# Minibinder variants against a bacterial protein kinase domain-containing protein

Target sequence: MVHDGQLLAVFNSAHRVMKAENILKKNGITILLIPAPRALSTDCGLAIRFNGDLLDTVLQELTSENLLPAIIYRKISDSNYEPIWKP

Starting binder sequence: SVQRYMYLVLEFFKPGEGYEKIKEVLEKYAEGKISLEDVLDFLKKEYSKKDYKNIKKNFLSLVN

Folding the sequences together gives this model.
């Protein structure tokens, strides 16, 4: 479940999602691995959900490991996602 | 585990449908009872050609 204002990092590979989840959890960053919402186009169907105030922290951690996502969306409302970050 | 990530991938492509059958196939694979080829053949039958392409890519990235 994704609540309005939460962010979704979308990856193009299940392998990269797996590594990204492990790194973020290891560093105590509150995230959840979910199936990507069907409204989003994705190659692997996985997304990492986190609260909007964690954006810079998540990007910092993933940059240091060269595990940046393909895109990050913010949930605006039901079925309405706004891209807010691209590499 | 590979199964956890694959359950989520498969939920995206075919939500709520065929979960028990897919679960059995992935569990048998993890137990060594069926081969990688057996899993891929099952997935090829259960999903559209387009979706299978992406599912196969992701499964292989997790088991390799």
């Amino acid at each position: 479940m994704v609540h309005d204002g939460q962010l979704l990092a979308v990856f193009n590979s299940a392998h990269r999602v797996m590594k990204a989840e492990n790194i973020l959890k290891k560093n105590g960053i509150t995230i959840l691995l979910i199936p990507a919402p069907r409204a989003l186009s994705t190659d692997c169907g996985l997304a990492i959900r986190f609260n909007g105030d964690l954006l810079d922290t998540v990007l910092q951690e993933l940059t240091s490991e060269n595990l940046l996502p393909a895109i990050i969306y913010r949930k605006i409302s039901d079925s309405n996602y706004e891209p807010i970050w691209k590499p | 585990s590979v199964q956890r990530y694959m359950y989520l991938v498969l939920e995206f492509f075919k939500p709520g449908e065929g979960y028990e059958k897919i679960k059995e196939v992935l569990e048998k694979y993890a137990e060594g009872k069926i081969s990688l080829e057996d899993v891929l053949d099952f997935l090829k039958k259960e999903y559209s050609k387009k979706d299978y392409k992406n599912i196969k890519k992701n499964f292989l990235s997790l088991v390799n």

All structures and binding effects described here are predicted by computation rather than measured in a laboratory.

## The first helix

Is Arg4Val predicted to compromise recognition of the target? Yes, predicted recognition is compromised, and the starting design remains the incumbent, the best design so far.

Binder Arg4 forms a salt bridge with target Glu21, although it also lies near the positive charge of target Lys25. Valine is short and uncharged, and the variant has no reliably modelled position on the target. The salt bridge probably outweighs any repulsion from the lysine.

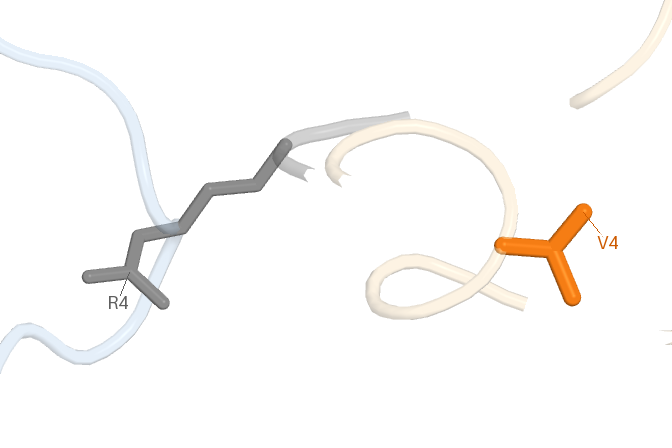
Arg4Val, with the old binder laid onto the new pose, the old side chain in gray and the new in orange; target residues, blue in other close-ups, are too distant to appear. Dashes in these pictures mark polar contacts in a single prediction; the text follows the consensus of the predictions, so the two can differ.

Does Phe13Glu cost us anything in predicted binding? Yes, a great deal of predicted binding is lost, and the incumbent stays.

Binder Phe13 only grazes target Asp43 and Cys44, so its contacts hardly explain so large a loss. With glutamate, the binder's placement becomes uncertain. The new charge may be repelled by target Asp43, or the aromatic ring may help support the binder's own fold.

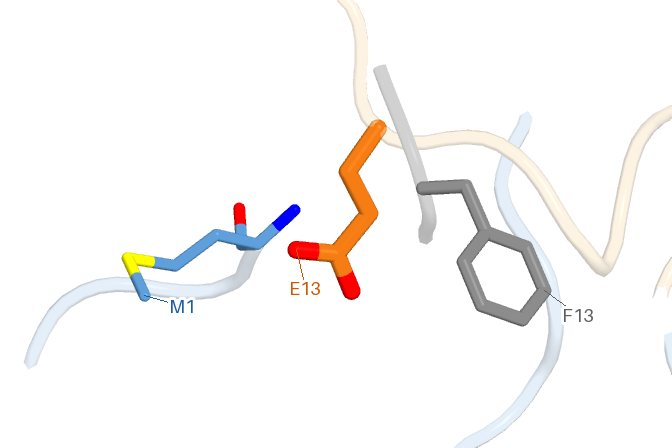
Phe13Glu, with the old binder laid onto the new pose and target Met1 drawn.

Does Phe12Met give the target a stronger predicted partner than the incumbent? No, it is predicted to be a much weaker one and is set aside.

Binder Phe12 rests against target loop residues Ala36, Thr42 and Gly45. Methionine is also hydrophobic, yet it yields no dependable complex. This suggests that the site favors a flat, rigid ring over a flexible chain.

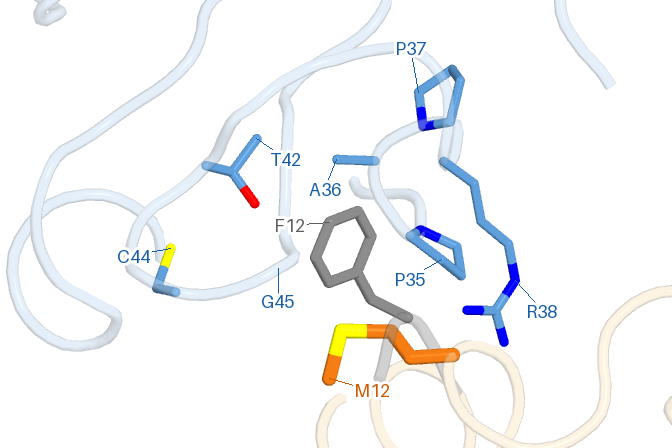
Phe12Met among target residues including Pro35, Ala36, Arg38, Thr42 and Gly45.

## The fourth helix and the loop after the first

Does Leu62His impair modelled binding to the target? Yes, modelled binding is severely impaired, so leucine stays.

In the binder's fourth helix, Leu62 lies against Ala14 and Met18 of a target helix. The histidine variant cannot be placed with confidence. Its polar ring is probably a poor match for these nonpolar side chains, which offer little to replace hydrogen bonds with water.

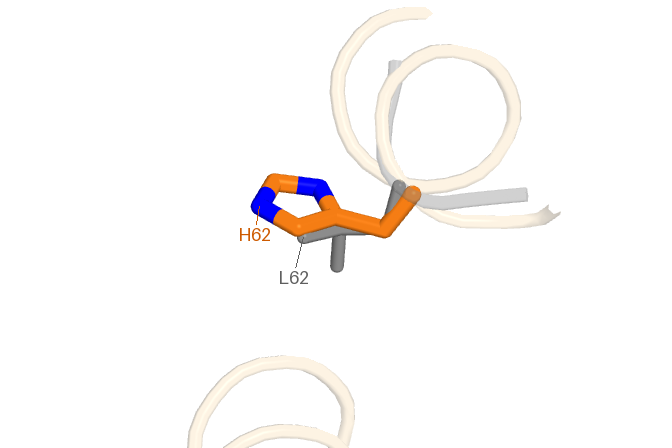
Leu62His, with the old binder laid onto the new pose and no target residue near enough to draw.

Do Pro15Asp and Lys57Asn together compromise predicted recognition? Yes, predicted recognition suffers greatly, and neither is kept.

Binder Pro15, in a loop, leans on target Arg38, while binder Lys57, in the fourth helix, makes no lasting target contact. An aspartate might seem a natural partner for arginine, but no clear binding arrangement emerges. Losing proline's rigidity could be responsible, although this step cannot separate the two mutations.

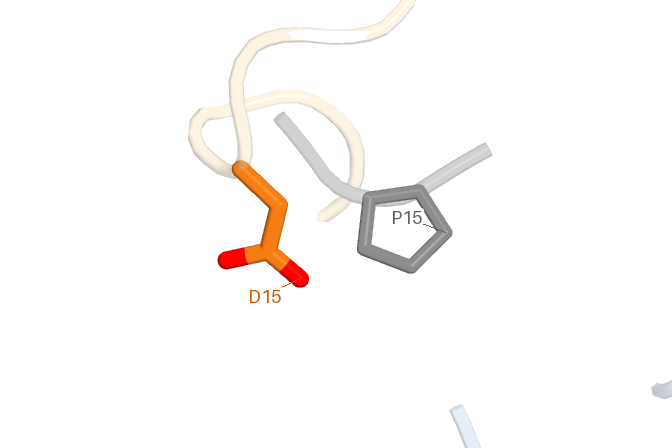
Pro15Asp, with the old binder laid onto the new pose and no target residue within drawing range.

Do Asn58Asp and Ser61Ala cost us anything in computed binding? Yes, the computed loss is large, and the incumbent stands.

Binder Asn58 hydrogen-bonds to the backbone of target Ala14 and Asp43 and sits against Ala14 and Cys44. Binder Ser61 only brushes target Ser13, Ala14 and His15. The double mutant has no trustworthy placement. Aspartate lacks asparagine's side-chain hydrogen-bond donor and would bring a negative charge near target Asp43. Either could hurt, but Ser61Ala may also contribute.

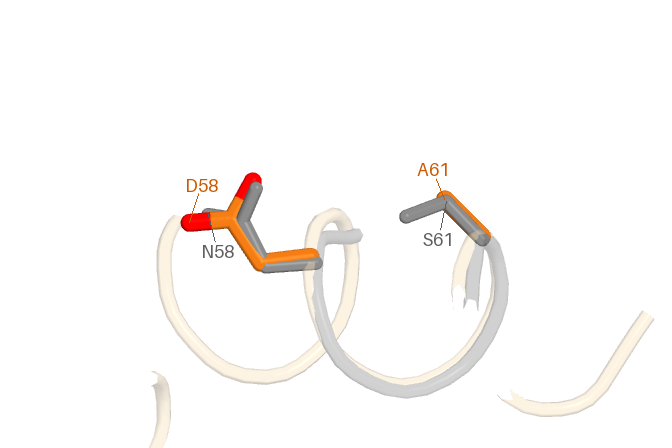
Asn58Asp and Ser61Ala, with the old binder laid onto the new pose and no target residue close enough to show.

## Facing the target's helix

Does Tyr5Phe make the binder a stronger predicted partner than the incumbent? No, the prediction is a far weaker one, so tyrosine stays.

Binder Tyr5, in the first helix, presses against target Met18 and Leu33 and hydrogen-bonds to Glu21. Phenylalanine removes only the hydroxyl, yet the modelled complex becomes unreliable. The likely lesson is that this position needs the hydrogen bond as well as the ring.

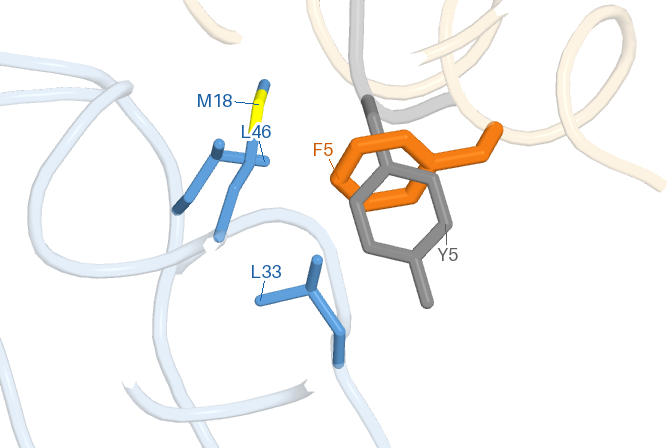
Tyr5Phe, with the old binder laid onto the new pose, beside target Met18, Leu33 and Leu46.

Are Asn58Met and Ser61His expected to impair binding? Yes, predicted binding is badly impaired, and both are dropped.

Methionine cannot reproduce the hydrogen bonds from binder Asn58 to the target backbone. Histidine adds bulk where binder Ser61 approaches target Ala14 and His15. No convincing complex results, and either mutation could be responsible. Both pairs that replace Asn58 fare poorly, but both also replace Ser61.

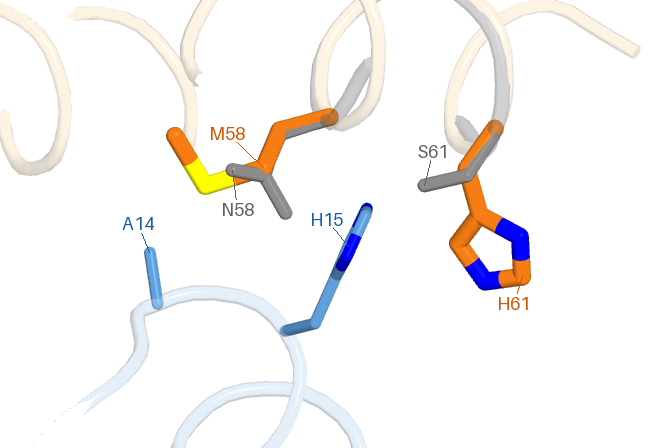
Asn58Met and Ser61His, with the old binder laid onto the new pose, near target Ala14 and His15.

## The hydrophobic patch on the target's strands

Does Val9Ile compromise predicted recognition of the target? No, predicted recognition improves greatly, and this variant becomes the incumbent.

Binder Val9, in the first helix, contacts target Cys44 and Leu46. Isoleucine, one carbon larger, retains only the Leu46 contact, while binder Ser61 gains a hydrogen bond to the backbone of target His15. The local contacts alone do not explain the gain. The larger side chain may seat the whole binder more favorably.

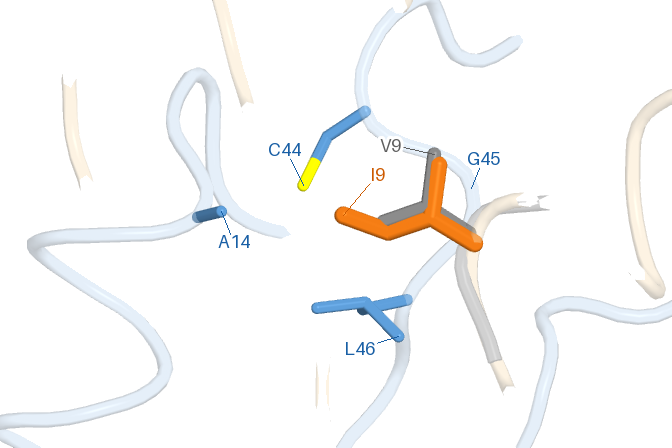
Val9Ile with target Ala14, Cys44, Gly45 and Leu46.

Does Leu8Val cost us anything in modelled binding? Yes, modelled binding falls sharply, and the Val9Ile design remains the incumbent.

Binder Leu8, also in the first helix, covers target Leu33, Pro35 and Leu46. With valine, the binder's position is poorly defined. Valine branches right next to the backbone and suits a helix less well, so it may disturb the local fit despite being hydrophobic.

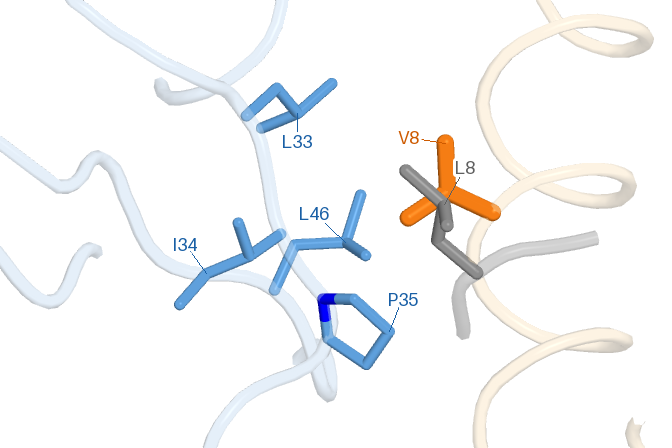
Leu8Val with target Leu33, Ile34, Pro35 and Leu46.

Does Ile9Ser offer the target a stronger predicted partner than the incumbent? No, a much weaker one is predicted, and isoleucine stays.

Binder Ile9 meets target Leu46 in a nonpolar contact, whereas the serine variant finds no well-defined seat. Serine is small and polar. The order of isoleucine over valine, together with this loss, suggests that the position rewards hydrophobic bulk.

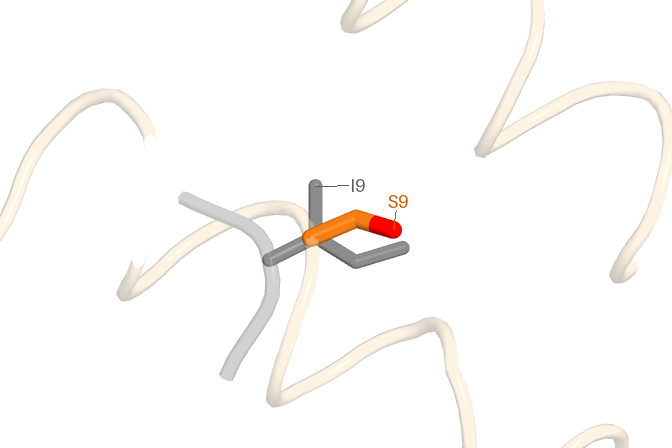
Ile9Ser, with the old binder laid onto the new pose and no target residue near enough to appear.

Does Leu8Trp impair computed binding? Yes, computed binding is heavily impaired, and the incumbent is unchanged.

Tryptophan might seem able to cover more of target Leu33, Pro35 and Leu46 than binder Leu8 does, but it gives no credible arrangement. Its double ring is probably too bulky. Taken with the valine result, this suggests that shape matters here beyond hydrophobicity.

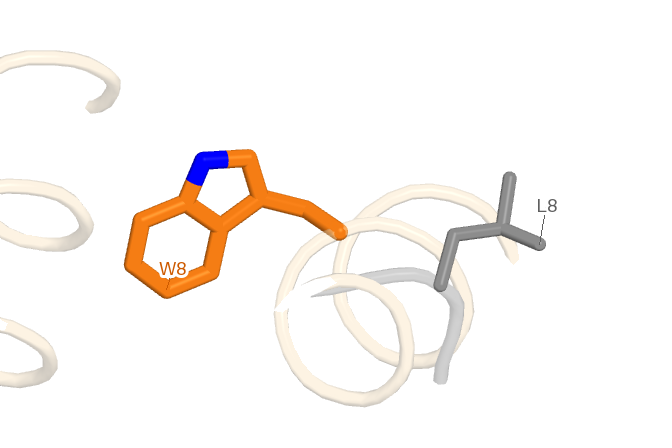
Leu8Trp, with the old binder laid onto the new pose and the target too distant to draw.

## The target's loop and its neighbors

Do the binder mutations Leu43Val and Asn54Ile compromise predicted recognition? No, predicted recognition improves, and both join Val9Ile in the incumbent.

Binder position 43, in the third helix, has no consistent target contact as either leucine or valine. In the fourth helix, binder Asn54 rests against target Asp43, which Ile54 only skims. These contacts do not account for the improvement. A change in the binder's internal packing is possible, and neither mutation can be credited alone.

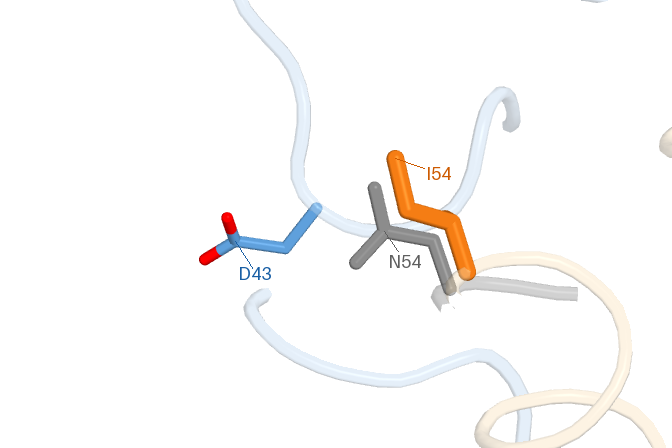
Asn54Ile beside target Asp43.

Does Leu8Ala cost us anything in predicted binding? No, predicted binding holds about level, but without a gain the incumbent keeps leucine.

Binder Ala8 still touches target Pro35 but gives up leucine's contacts with Leu33 and Leu46. Lost reach is therefore unlikely to be the whole reason valine fares badly. Alanine and leucine both favor helices and avoid both valine's early branch and tryptophan's bulk, which could explain all four results. The comparison is imperfect, because alanine is tested with Leu43Val and Asn54Ile present.

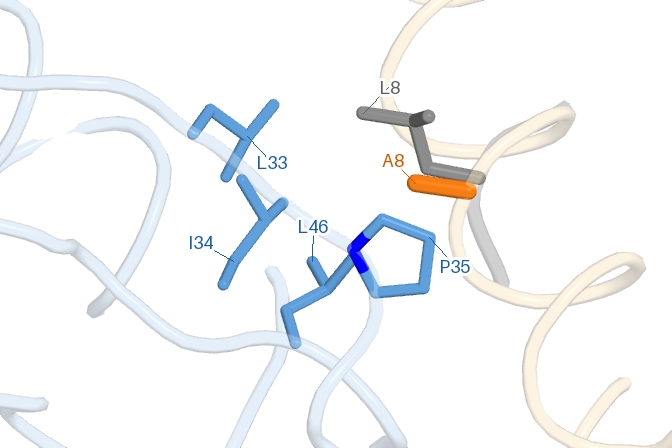
Leu8Ala with target Leu33, Ile34, Pro35 and Leu46.

Does Phe12His give the target a stronger predicted partner than the incumbent? Yes, a stronger partner is predicted, and the mutation is carried forward.

Binder His12 preserves phenylalanine's contacts with target Ala36, Thr42 and Gly45 and adds Pro35. It also hydrogen-bonds to the backbone of target Ala36, while its own backbone bonds to target Arg38. Histidine seems to supply the flat ring that methionine lacks, along with a polar group suited to the loop's backbone.

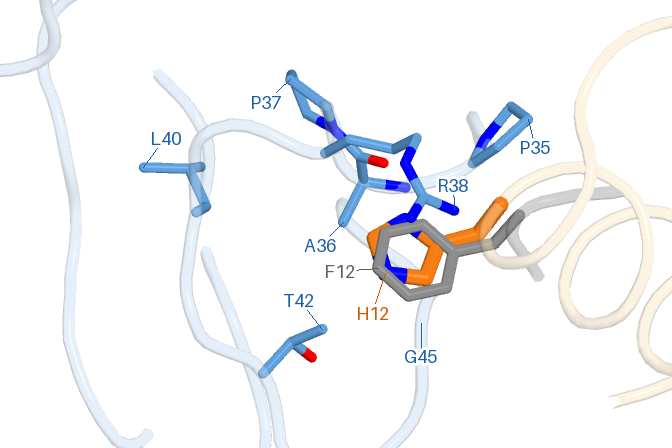
Phe12His among target residues including Pro35, Ala36, Arg38, Thr42 and Gly45.

Does Ser61Leu impair modelled binding to the target? Yes, modelled binding is impaired, and serine stays.

In the incumbent, binder Ser61 hydrogen-bonds to the backbone of target His15. Leucine makes only glancing contact with target Ser13 and His15. It has no hydroxyl, and its extra bulk apparently does too little to repay the lost bond.

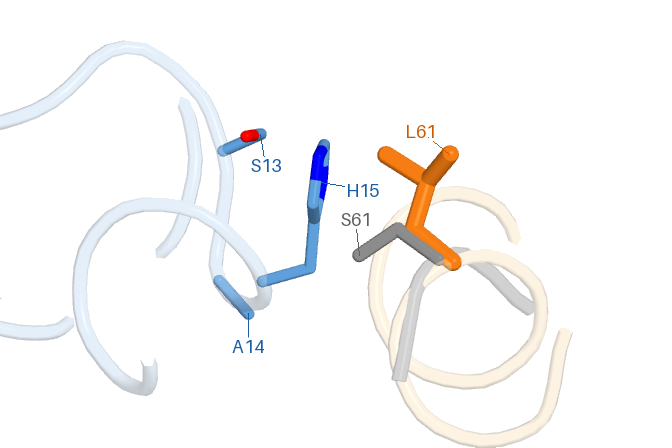
Ser61Leu with target Ser13, Ala14 and His15.

## The whole interface

The best design carries Val9Ile, Phe12His, Leu43Val and Asn54Ile. It ranks far above the start in predicted binding, and its interface is modelled with confidence.

Best binder sequence: SVQRYMYLILEHFKPGEGYEKIKEVLEKYAEGKISLEDVLDFVKKEYSKKDYKIIKKNFLSLVN

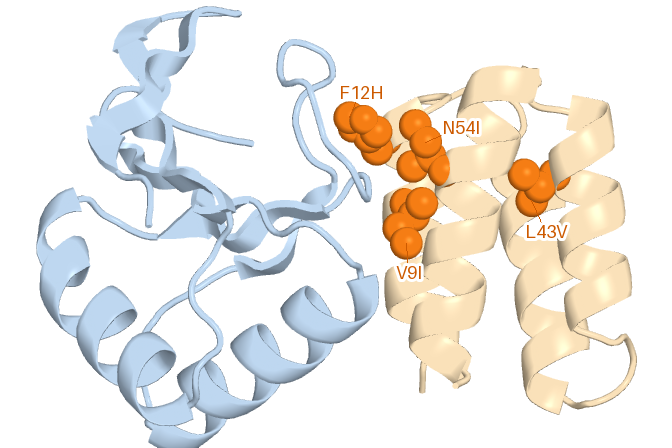
The whole final complex, with the target in pale blue, the binder in pale orange and side chains that differ from the start as orange spheres.

Along the binder's first helix, the predictions favor Arg4 and Tyr5 as polar partners for target Glu21, with the tyrosine ring also lying against target Met18, Leu33 and Leu46. On the target's strands, they favor leucine or alanine at binder position 8 and isoleucine at 9. Against the target's loop, they prefer a ring at position 12, especially the hydrogen-bonding ring of histidine. Binder Phe13 and Pro15 both meet target Arg38, the former through its backbone, and appear worth keeping, although Pro15 is changed only in a pair.

Along the fourth helix, the predictions favor small polar side chains that bond to the target backbone, Asn58 and Ser61, and nonpolar Leu62 against target Ala14 and Met18. The evidence for Asn58 comes only from paired mutations, as does the benefit of binder Val43 and Ile54.

The predictions argue against removing the groups that bond to target Glu21 or the target backbone, placing polar residues at binder positions 9 or 62, and putting a negative charge at 13. They also disfavor hydrophobic replacements of unsuitable shape: valine or tryptophan at 8, and methionine at 12.